# Side-chain substitutions in a minibinder against a cyanobacterial DUF2493 protein

The starting design was a helical, 67-residue minibinder that rested mainly through its third and fourth helices on a DUF2493 domain-containing protein from Cyanophyceae. All structures and outcomes were computed, and none was verified by experiment.

Target sequence: MLSIRTGMKVAIIGSRNYAKLHLVQKMVEVLPPGCILVSGGARGVDTIAEEAARSRGLTVQVFPAEWRKYGRGAGIRRNRDIIAHADVVLAFWNGMSPGTEHSIQLAKSLGKPVQVFQ

Starting binder: DKAKEALLKEIEKLNTDKRLADEVLEDFDNKDYDDALETLEFRGEVLGNPSAAKLFEAFMKIMEKMQ

The predicted pose of the binder on its target:
Amino acid sequence: MLSIRTGMKVAIIGSRNYAKLHLVQKMVEVLPPGCILVSGGARGVDTIAEEAARSRGLTVQVFPAEWRKYGRGAGIRRNRDIIAHADVVLAFWNGMSPGTEHSIQLAKSLGKPVQVFQ
Amino acid sequence: DKAKEALLKEIEKLNTDKRLADEVLEDFDNKDYDDALETLEFRGEVLGNPSAAKLFEAFMKIMEKMQ
Repeated sequence: MLSIRTGMKVAIIGSRNYAKLHLVQKMVEVLPPGCILVSGGARGVDTIAEEAARSRGLTVQVFPAEWRKYGRGAGIRRNRDIIAHADVVLAFWNGMSPGTEHSIQLAKSLGKPVQVFQ
Repeated sequence: DKAKEALLKEIEKLNTDKRLADEVLEDFDNKDYDDALETLEFRGEVLGNPSAAKLFEAFMKIMEKMQ
């Protein structure tokens, strides 16, 4: 298990159809105090994590995709920004979604610690 | 209704493969527009699918008319 400490920026990423949303909630509930949750604002994993983090009083930083500003590439830019901003990445992956797989590989390529939950 | 008819026409015009078309239409029907855009972006930009890139642009134009 990754060592997550007080004040770390924790990125939560995940598949839109990830089924174990209660696991996402539980993981956010056990984060050390003062962690900053970094998320993309998507439905599913992102929204559950954001809600759980806010209920705990954690700072939440949301990076939405700016489709009108950047067009094609806005979502890729948003995902890169999330991962670059994070100290550690928690990925909730259904084992299938190529978008989440791509983000996991990006985190590894940038040398960010990543833990994958299926 | 008019937006969905426009989307169906673009899917047909661009000869979009069935799996991508079904996914995009499902997202559209559920009003999951960001999901559809992310799928089209990934297929077009990461996987190099030119039909997905063109459908992305068409989808954006349809979304603008819905506003």

On binder helix 3, Glu41 hydrogen-bonded to the target backbone from Gly73 to Ile76, while Phe42 lay against target Pro98, Gly99 and His102. Acidic binder residues formed salt bridges to target arginines: Asp35 to Arg16 and Arg43, Glu38 to Arg78, and both Glu45 and Glu57 to Arg72. Binder Leu37, Phe56 and Met60 gathered around target Trp67. Each round modified the best design so far, the incumbent, and was judged against it.

## 1. Glu45Arg/Ala53Arg

Glu45Arg/Ala53Arg made the modelled interaction much weaker. Both original residues had touched target Arg72, Glu45 through a salt bridge, and the variant could not be placed reliably. The new positive charges probably repelled that arginine.

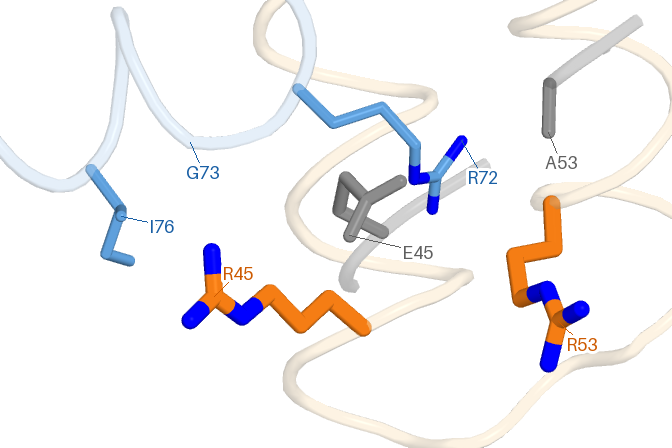
Glu45Arg/Ala53Arg near target Arg72 and Ile76, with old side chains in gray, new ones in orange and target residues in blue. These views use one predicted model apiece and draw its polar contacts as dashes; the discussion ignores those that don't recur across predictions.

## 2. Ala36Ser/Glu45Ala/Ala53Ile

With Ala36Ser/Glu45Ala/Ala53Ile, the predicted interaction weakened. No dependable binding arrangement emerged. Binder Ala36 had only grazed target Arg16, so removing the Glu45 carboxylate or adding bulk at position 53, both beside target Arg72, seemed the likelier cause.

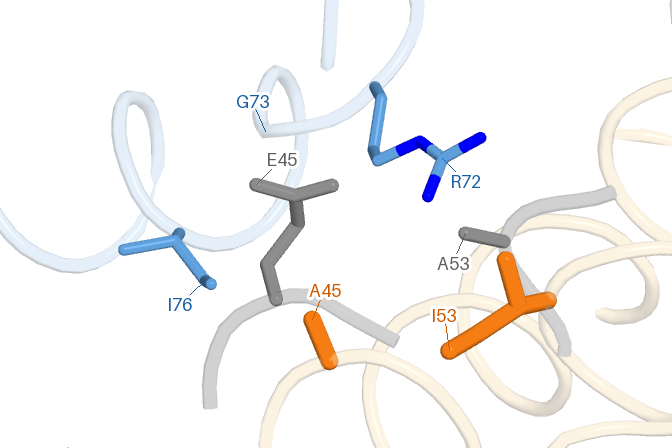
Glu45Ala and Ala53Ile beside target Arg72, Gly73 and Ile76.

## 3. Glu41Val/Glu45Leu

Glu41Val/Glu45Leu weakened the modelled interaction and left the binder's position uncertain. Hydrocarbon side chains could supply neither the hydrogen bonds from Glu41 to the target backbone nor the salt bridge from Glu45 to target Arg72, and either loss may have mattered.

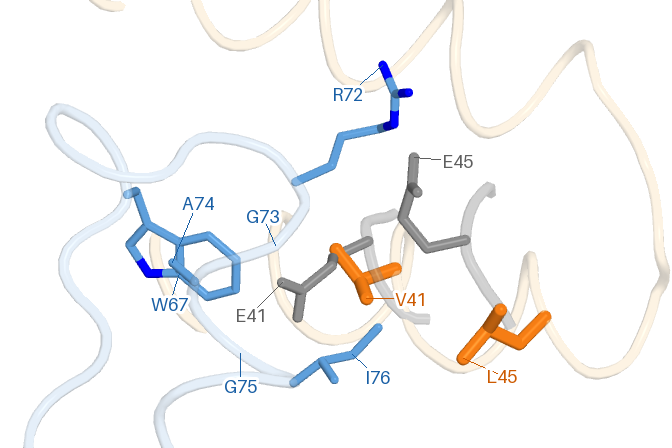
Glu41Val/Glu45Leu with target Trp67 and the stretch from Arg72 to Ile76.

## 4. Thr39Lys/Glu41Tyr

A much weaker predicted interaction followed Thr39Lys/Glu41Tyr. The complex had no trustworthy geometry. Binder Thr39 had skirted target Arg16, which might repel a lysine, and tyrosine probably fitted poorly where the Glu41 carboxylate had met the target backbone.

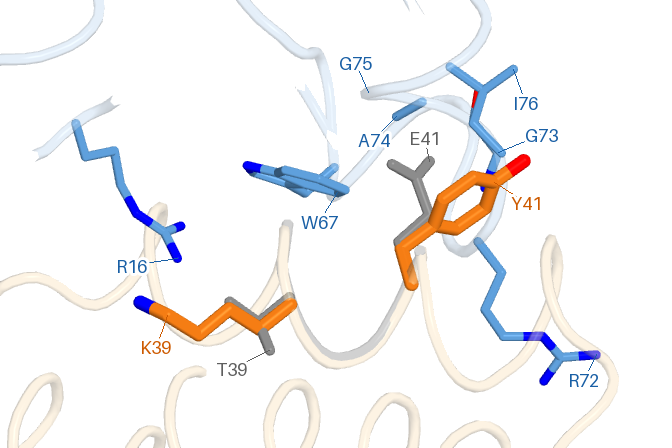
Thr39Lys/Glu41Tyr laid onto the incumbent's pose, with target Arg16, Trp67 and Arg72 to Ile76.

## 5. Asp34Leu/Asp35Ile/Glu38Asp

Asp34Leu/Asp35Ile/Glu38Asp greatly weakened the modelled interaction, and no convincing placement was found. Binder Asp34 had hydrogen-bonded to target Trp67, while Asp35 and Glu38 had paired with target arginines. Removing two acids and shortening another plausibly spoiled the match to this basic surface. The starting design remained the incumbent.

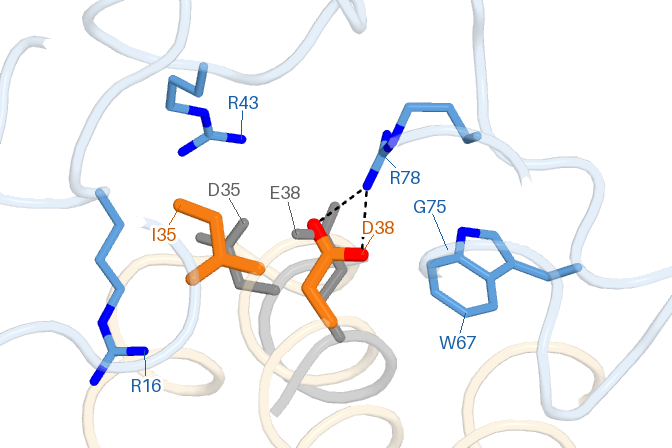
Asp35Ile and Glu38Asp among target Arg16, Arg43, Trp67 and Arg78.

## 6. Phe42Glu/Glu64Asp

With Phe42Glu/Glu64Asp, the modelled interaction became much stronger, and the variant became the incumbent. Binder Glu42 gave up the ring's contact with target His102 but stayed against Pro98 and Gly99, adding a hydrogen bond to the Gly99 backbone. Binder Asp64 formed a salt bridge to target Arg68, which Glu64 had scarcely reached. Binder Val46 and Leu47 also settled onto target Pro98, although Glu23 lost its bridge to target Arg16. Either new polar contact could have driven the gain.

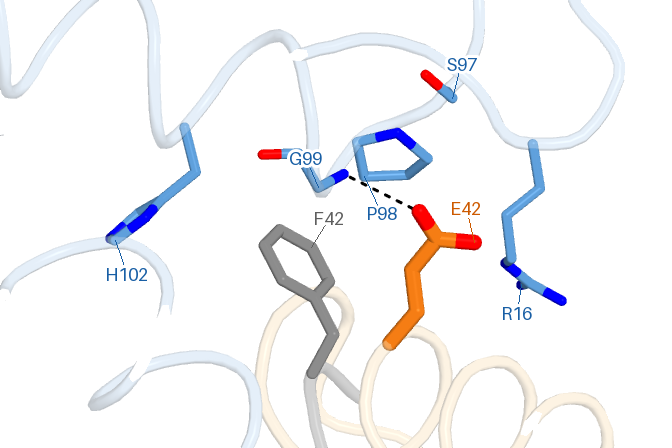
Phe42Glu with target Arg16, Pro98, Gly99 and His102.

## 7. Leu37Met/Asp64His

Leu37Met/Asp64His gave a weaker predicted interaction. Methionine lay against target Trp67 as leucine had, but histidine forfeited the salt bridge to target Arg68, which also lost contact with binder Met60. This suggested position 64 as the main source of the cost.

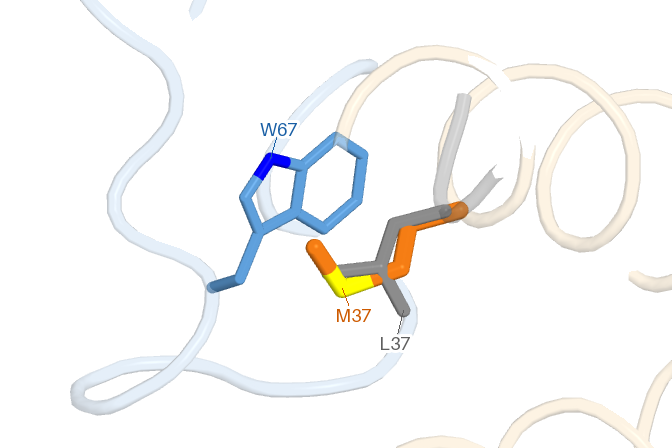
Leu37Met beside target Trp67.

## 8. Leu37Tyr/Ala53Asn/Glu57Asp

Leu37Tyr/Ala53Asn/Glu57Asp strengthened the modelled interaction, and all three substitutions were carried forward. Their partners were unchanged: Tyr37 met target Trp67, while Asn53 and Asp57 met target Arg72, the acid retaining its salt bridge. Binder Met60 moved from target Trp67 and Arg68 to Gly71, and binder Glu45 left target Ile76. These contacts did not clearly explain the improvement.

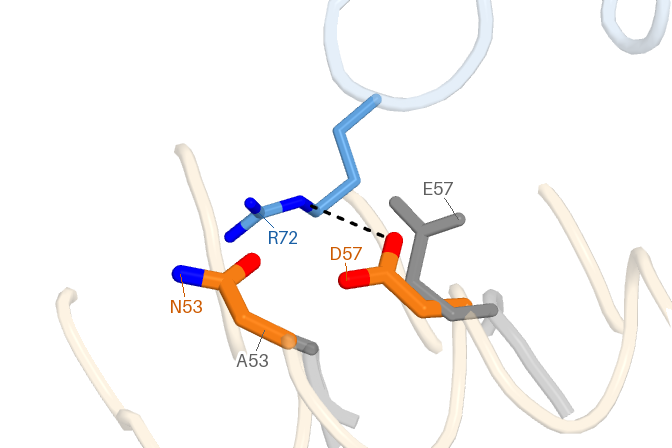
Ala53Asn and Glu57Asp around target Arg72.

## 9. Glu45Asp/Asp57Glu/Gln67Phe

After Glu45Asp/Asp57Glu/Gln67Phe, the predicted interaction was weaker. Asp45 still formed a salt bridge to target Arg72, but binder positions 45, 53 and 57 no longer packed closely around it, and 57 lost its bridge. Replacing the binder's terminal Gln67 also removed a hydrogen bond to target Arg68. New contacts with target Trp67 and Gly71 apparently did not compensate.

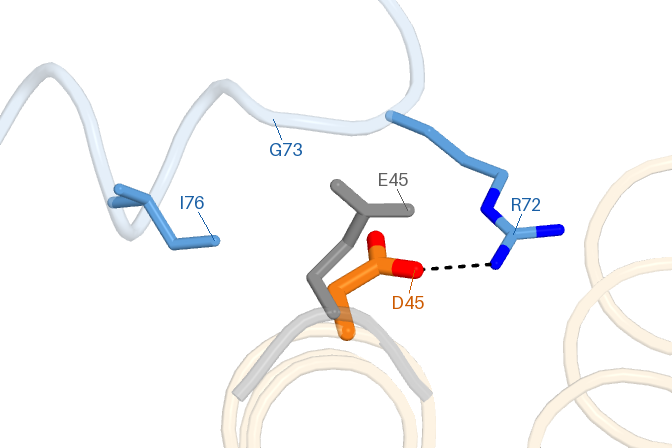
Glu45Asp near target Arg72, Gly73 and Ile76.

## 10. Glu41Gln/Glu42Tyr/Phe56Val

Glu41Gln/Glu42Tyr/Phe56Val left the modelled interaction far weaker, with no reliable docking arrangement. Both glutamates that had bonded to the target backbone were gone, as was the ring that had covered target Trp67, Gly71 and Arg72. Their separate contributions could not be distinguished.

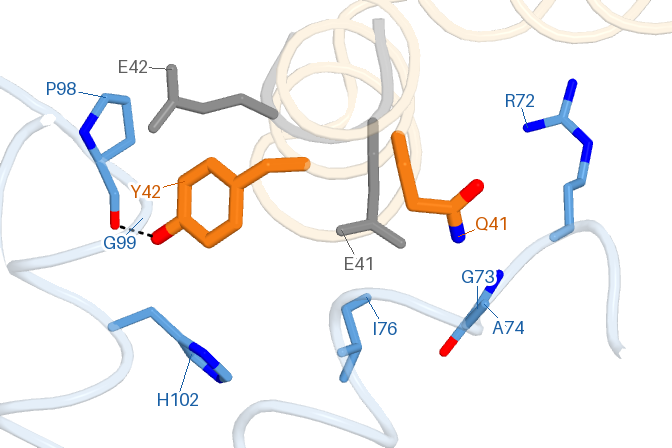
Glu41Gln and Glu42Tyr with target Gly73, Ala74, Ile76, Pro98 and Gly99.

## 11. Asp35Pro/Glu42Asp/Asp57Glu

Under Asp35Pro/Glu42Asp/Asp57Glu, the computed interaction weakened. Pro35 touched target Arg16 but lost the backbone hydrogen bond to it and the salt bridges to Arg16 and Arg43. Binder Asp42, presumably too short, no longer bonded to target Gly99. Binder Glu57 preserved the contacts with target Arg72 and seemed less responsible.

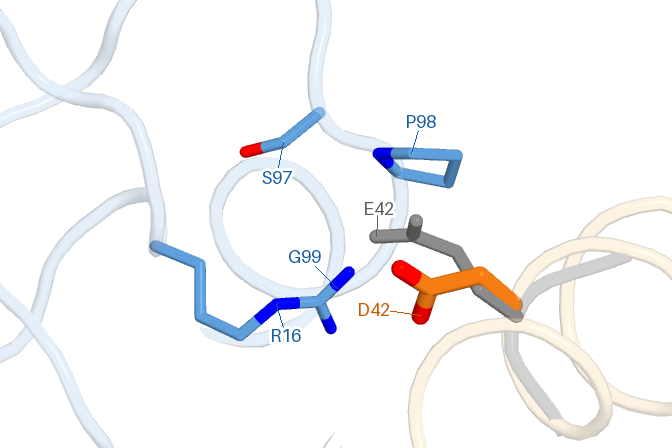
Glu42Asp beside target Arg16, Ser97, Pro98 and Gly99.

## 12. Glu38Asp/Glu45Arg

Glu38Asp/Glu45Arg sharply weakened the predicted interaction. Asp38 lost target Trp67 and the bridge to Arg78, while Arg45 left target Arg72 for Ile76. Binder Glu41 also lost some packing. As in round 1, reversing the charge beside target Arg72 was probably costly.

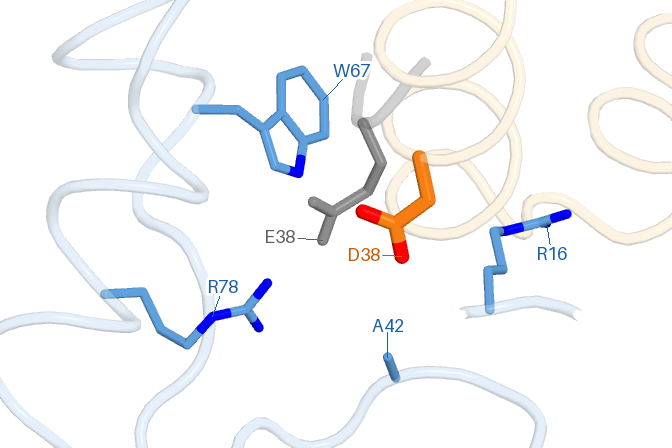
Glu38Asp with target Arg16, Trp67 and Arg78.

## 13. Glu5Lys/Glu38Asp

Glu5Lys/Glu38Asp produced a weaker modelled interaction. Binder position 5 had no consistent target contact before or after. Asp38 kept target Trp67 and the Arg78 bridge this time but lost Arg16, suggesting that glutamate's length was needed to span these partners. A long-range charge effect from Lys5 remained possible.

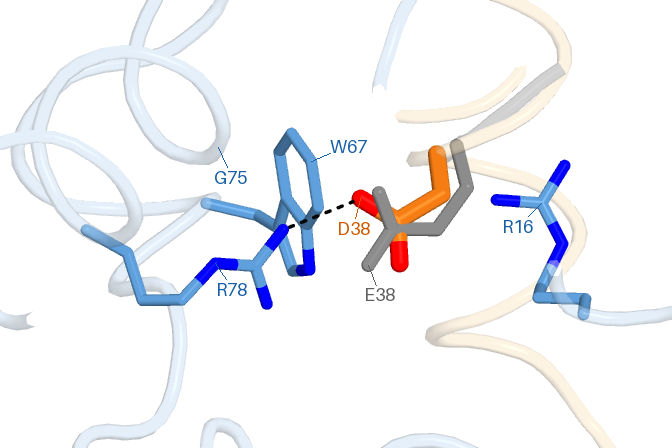
Glu38Asp amid target Arg16, Trp67, Gly75 and Arg78.

## 14. Glu42Thr/Phe56Trp

With Glu42Thr/Phe56Trp, the predicted interaction lost strength. Tryptophan kept phenylalanine's contacts with target Trp67, Gly71 and Arg72, whereas threonine retained target Pro98 but lost the Gly99 hydrogen bond. That loss was a plausible cause, although binder Asp57 also stopped packing against target Arg72, perhaps crowded by the larger ring.

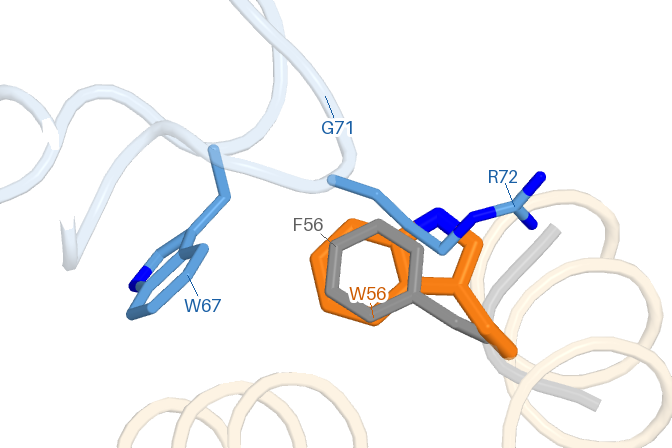
Phe56Trp against target Trp67, Gly71 and Arg72.

## 15. Tyr37His/Glu41Tyr

Tyr37His/Glu41Tyr weakened the modelled interaction. His37 remained on target Trp67. Binder Tyr41 kept the hydrogen bond to target Ile76 and added one to Asn79, but lost those to Gly73, Ala74 and Gly75. A hydroxyl was probably a poor substitute for a carboxylate at the start of this target helix, where backbone NH groups lack helical partners.

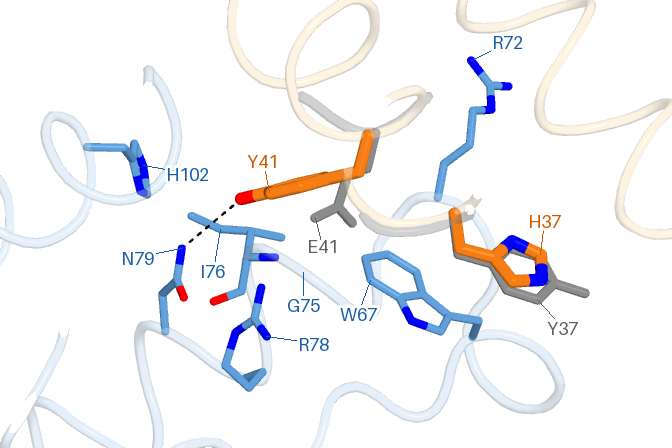
Tyr37His/Glu41Tyr with target Trp67, Gly75, Ile76 and Asn79.

## 16. Asp34Ser/Glu42Asn

Asp34Ser/Glu42Asn made the computed interaction weaker. Binder position 34 only brushed target Trp67 in either form. Asn42, like aspartate and threonine before it, touched target Pro98 but missed Gly99, again suggesting that glutamate's reach mattered.

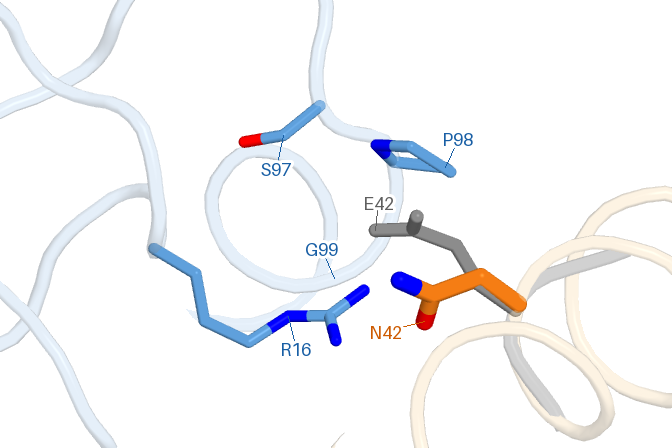
Glu42Asn near target Arg16, Ser97, Pro98 and Gly99.

## The final design and the target's preferences

The best design came from round 8. It carried Leu37Tyr/Phe42Glu/Ala53Asn/Glu57Asp/Glu64Asp and had a confidently predicted interface, with a much stronger modelled interaction than the starting design.

Final binder: DKAKEALLKEIEKLNTDKRLADEVLEDFDNKDYDDAYETLEERGEVLGNPSANKLFDAFMKIMDKMQ

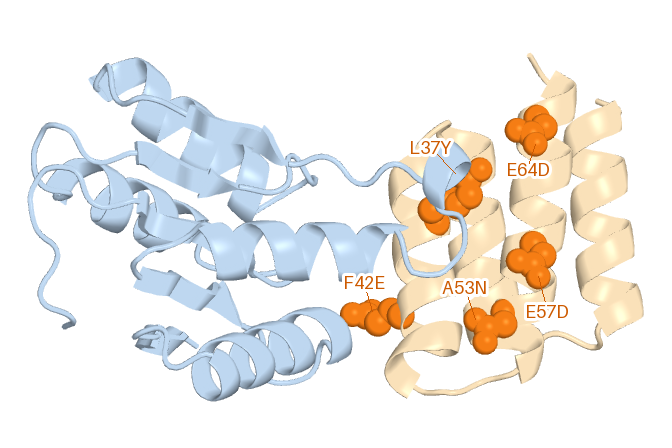
The final complex, with the target pale blue, the binder pale orange and side chains that differ from the start as orange spheres.

Because substitutions always came in combination, preferences at single positions remained inferences. The predictions favored an acidic binder face centered on Glu41 and Glu42, whose long side chains reached the backbone at the starts of two target helices. They also favored acids opposite the target's arginines: Asp35 for Arg16 and Arg43, Glu38 for Arg78, Glu45 and Asp57 for Arg72, and Asp64 for Arg68. Binder Tyr37 and Phe56 supplied aromatic packing against target Trp67.

The changes to avoid, by these predictions, were shortening the binder's glutamates at 38, 42 or 45, putting neutral or aromatic side chains at 41 or 42, stripping the acid from 35, 45 or 64, and especially placing positive charge beside target Arg72.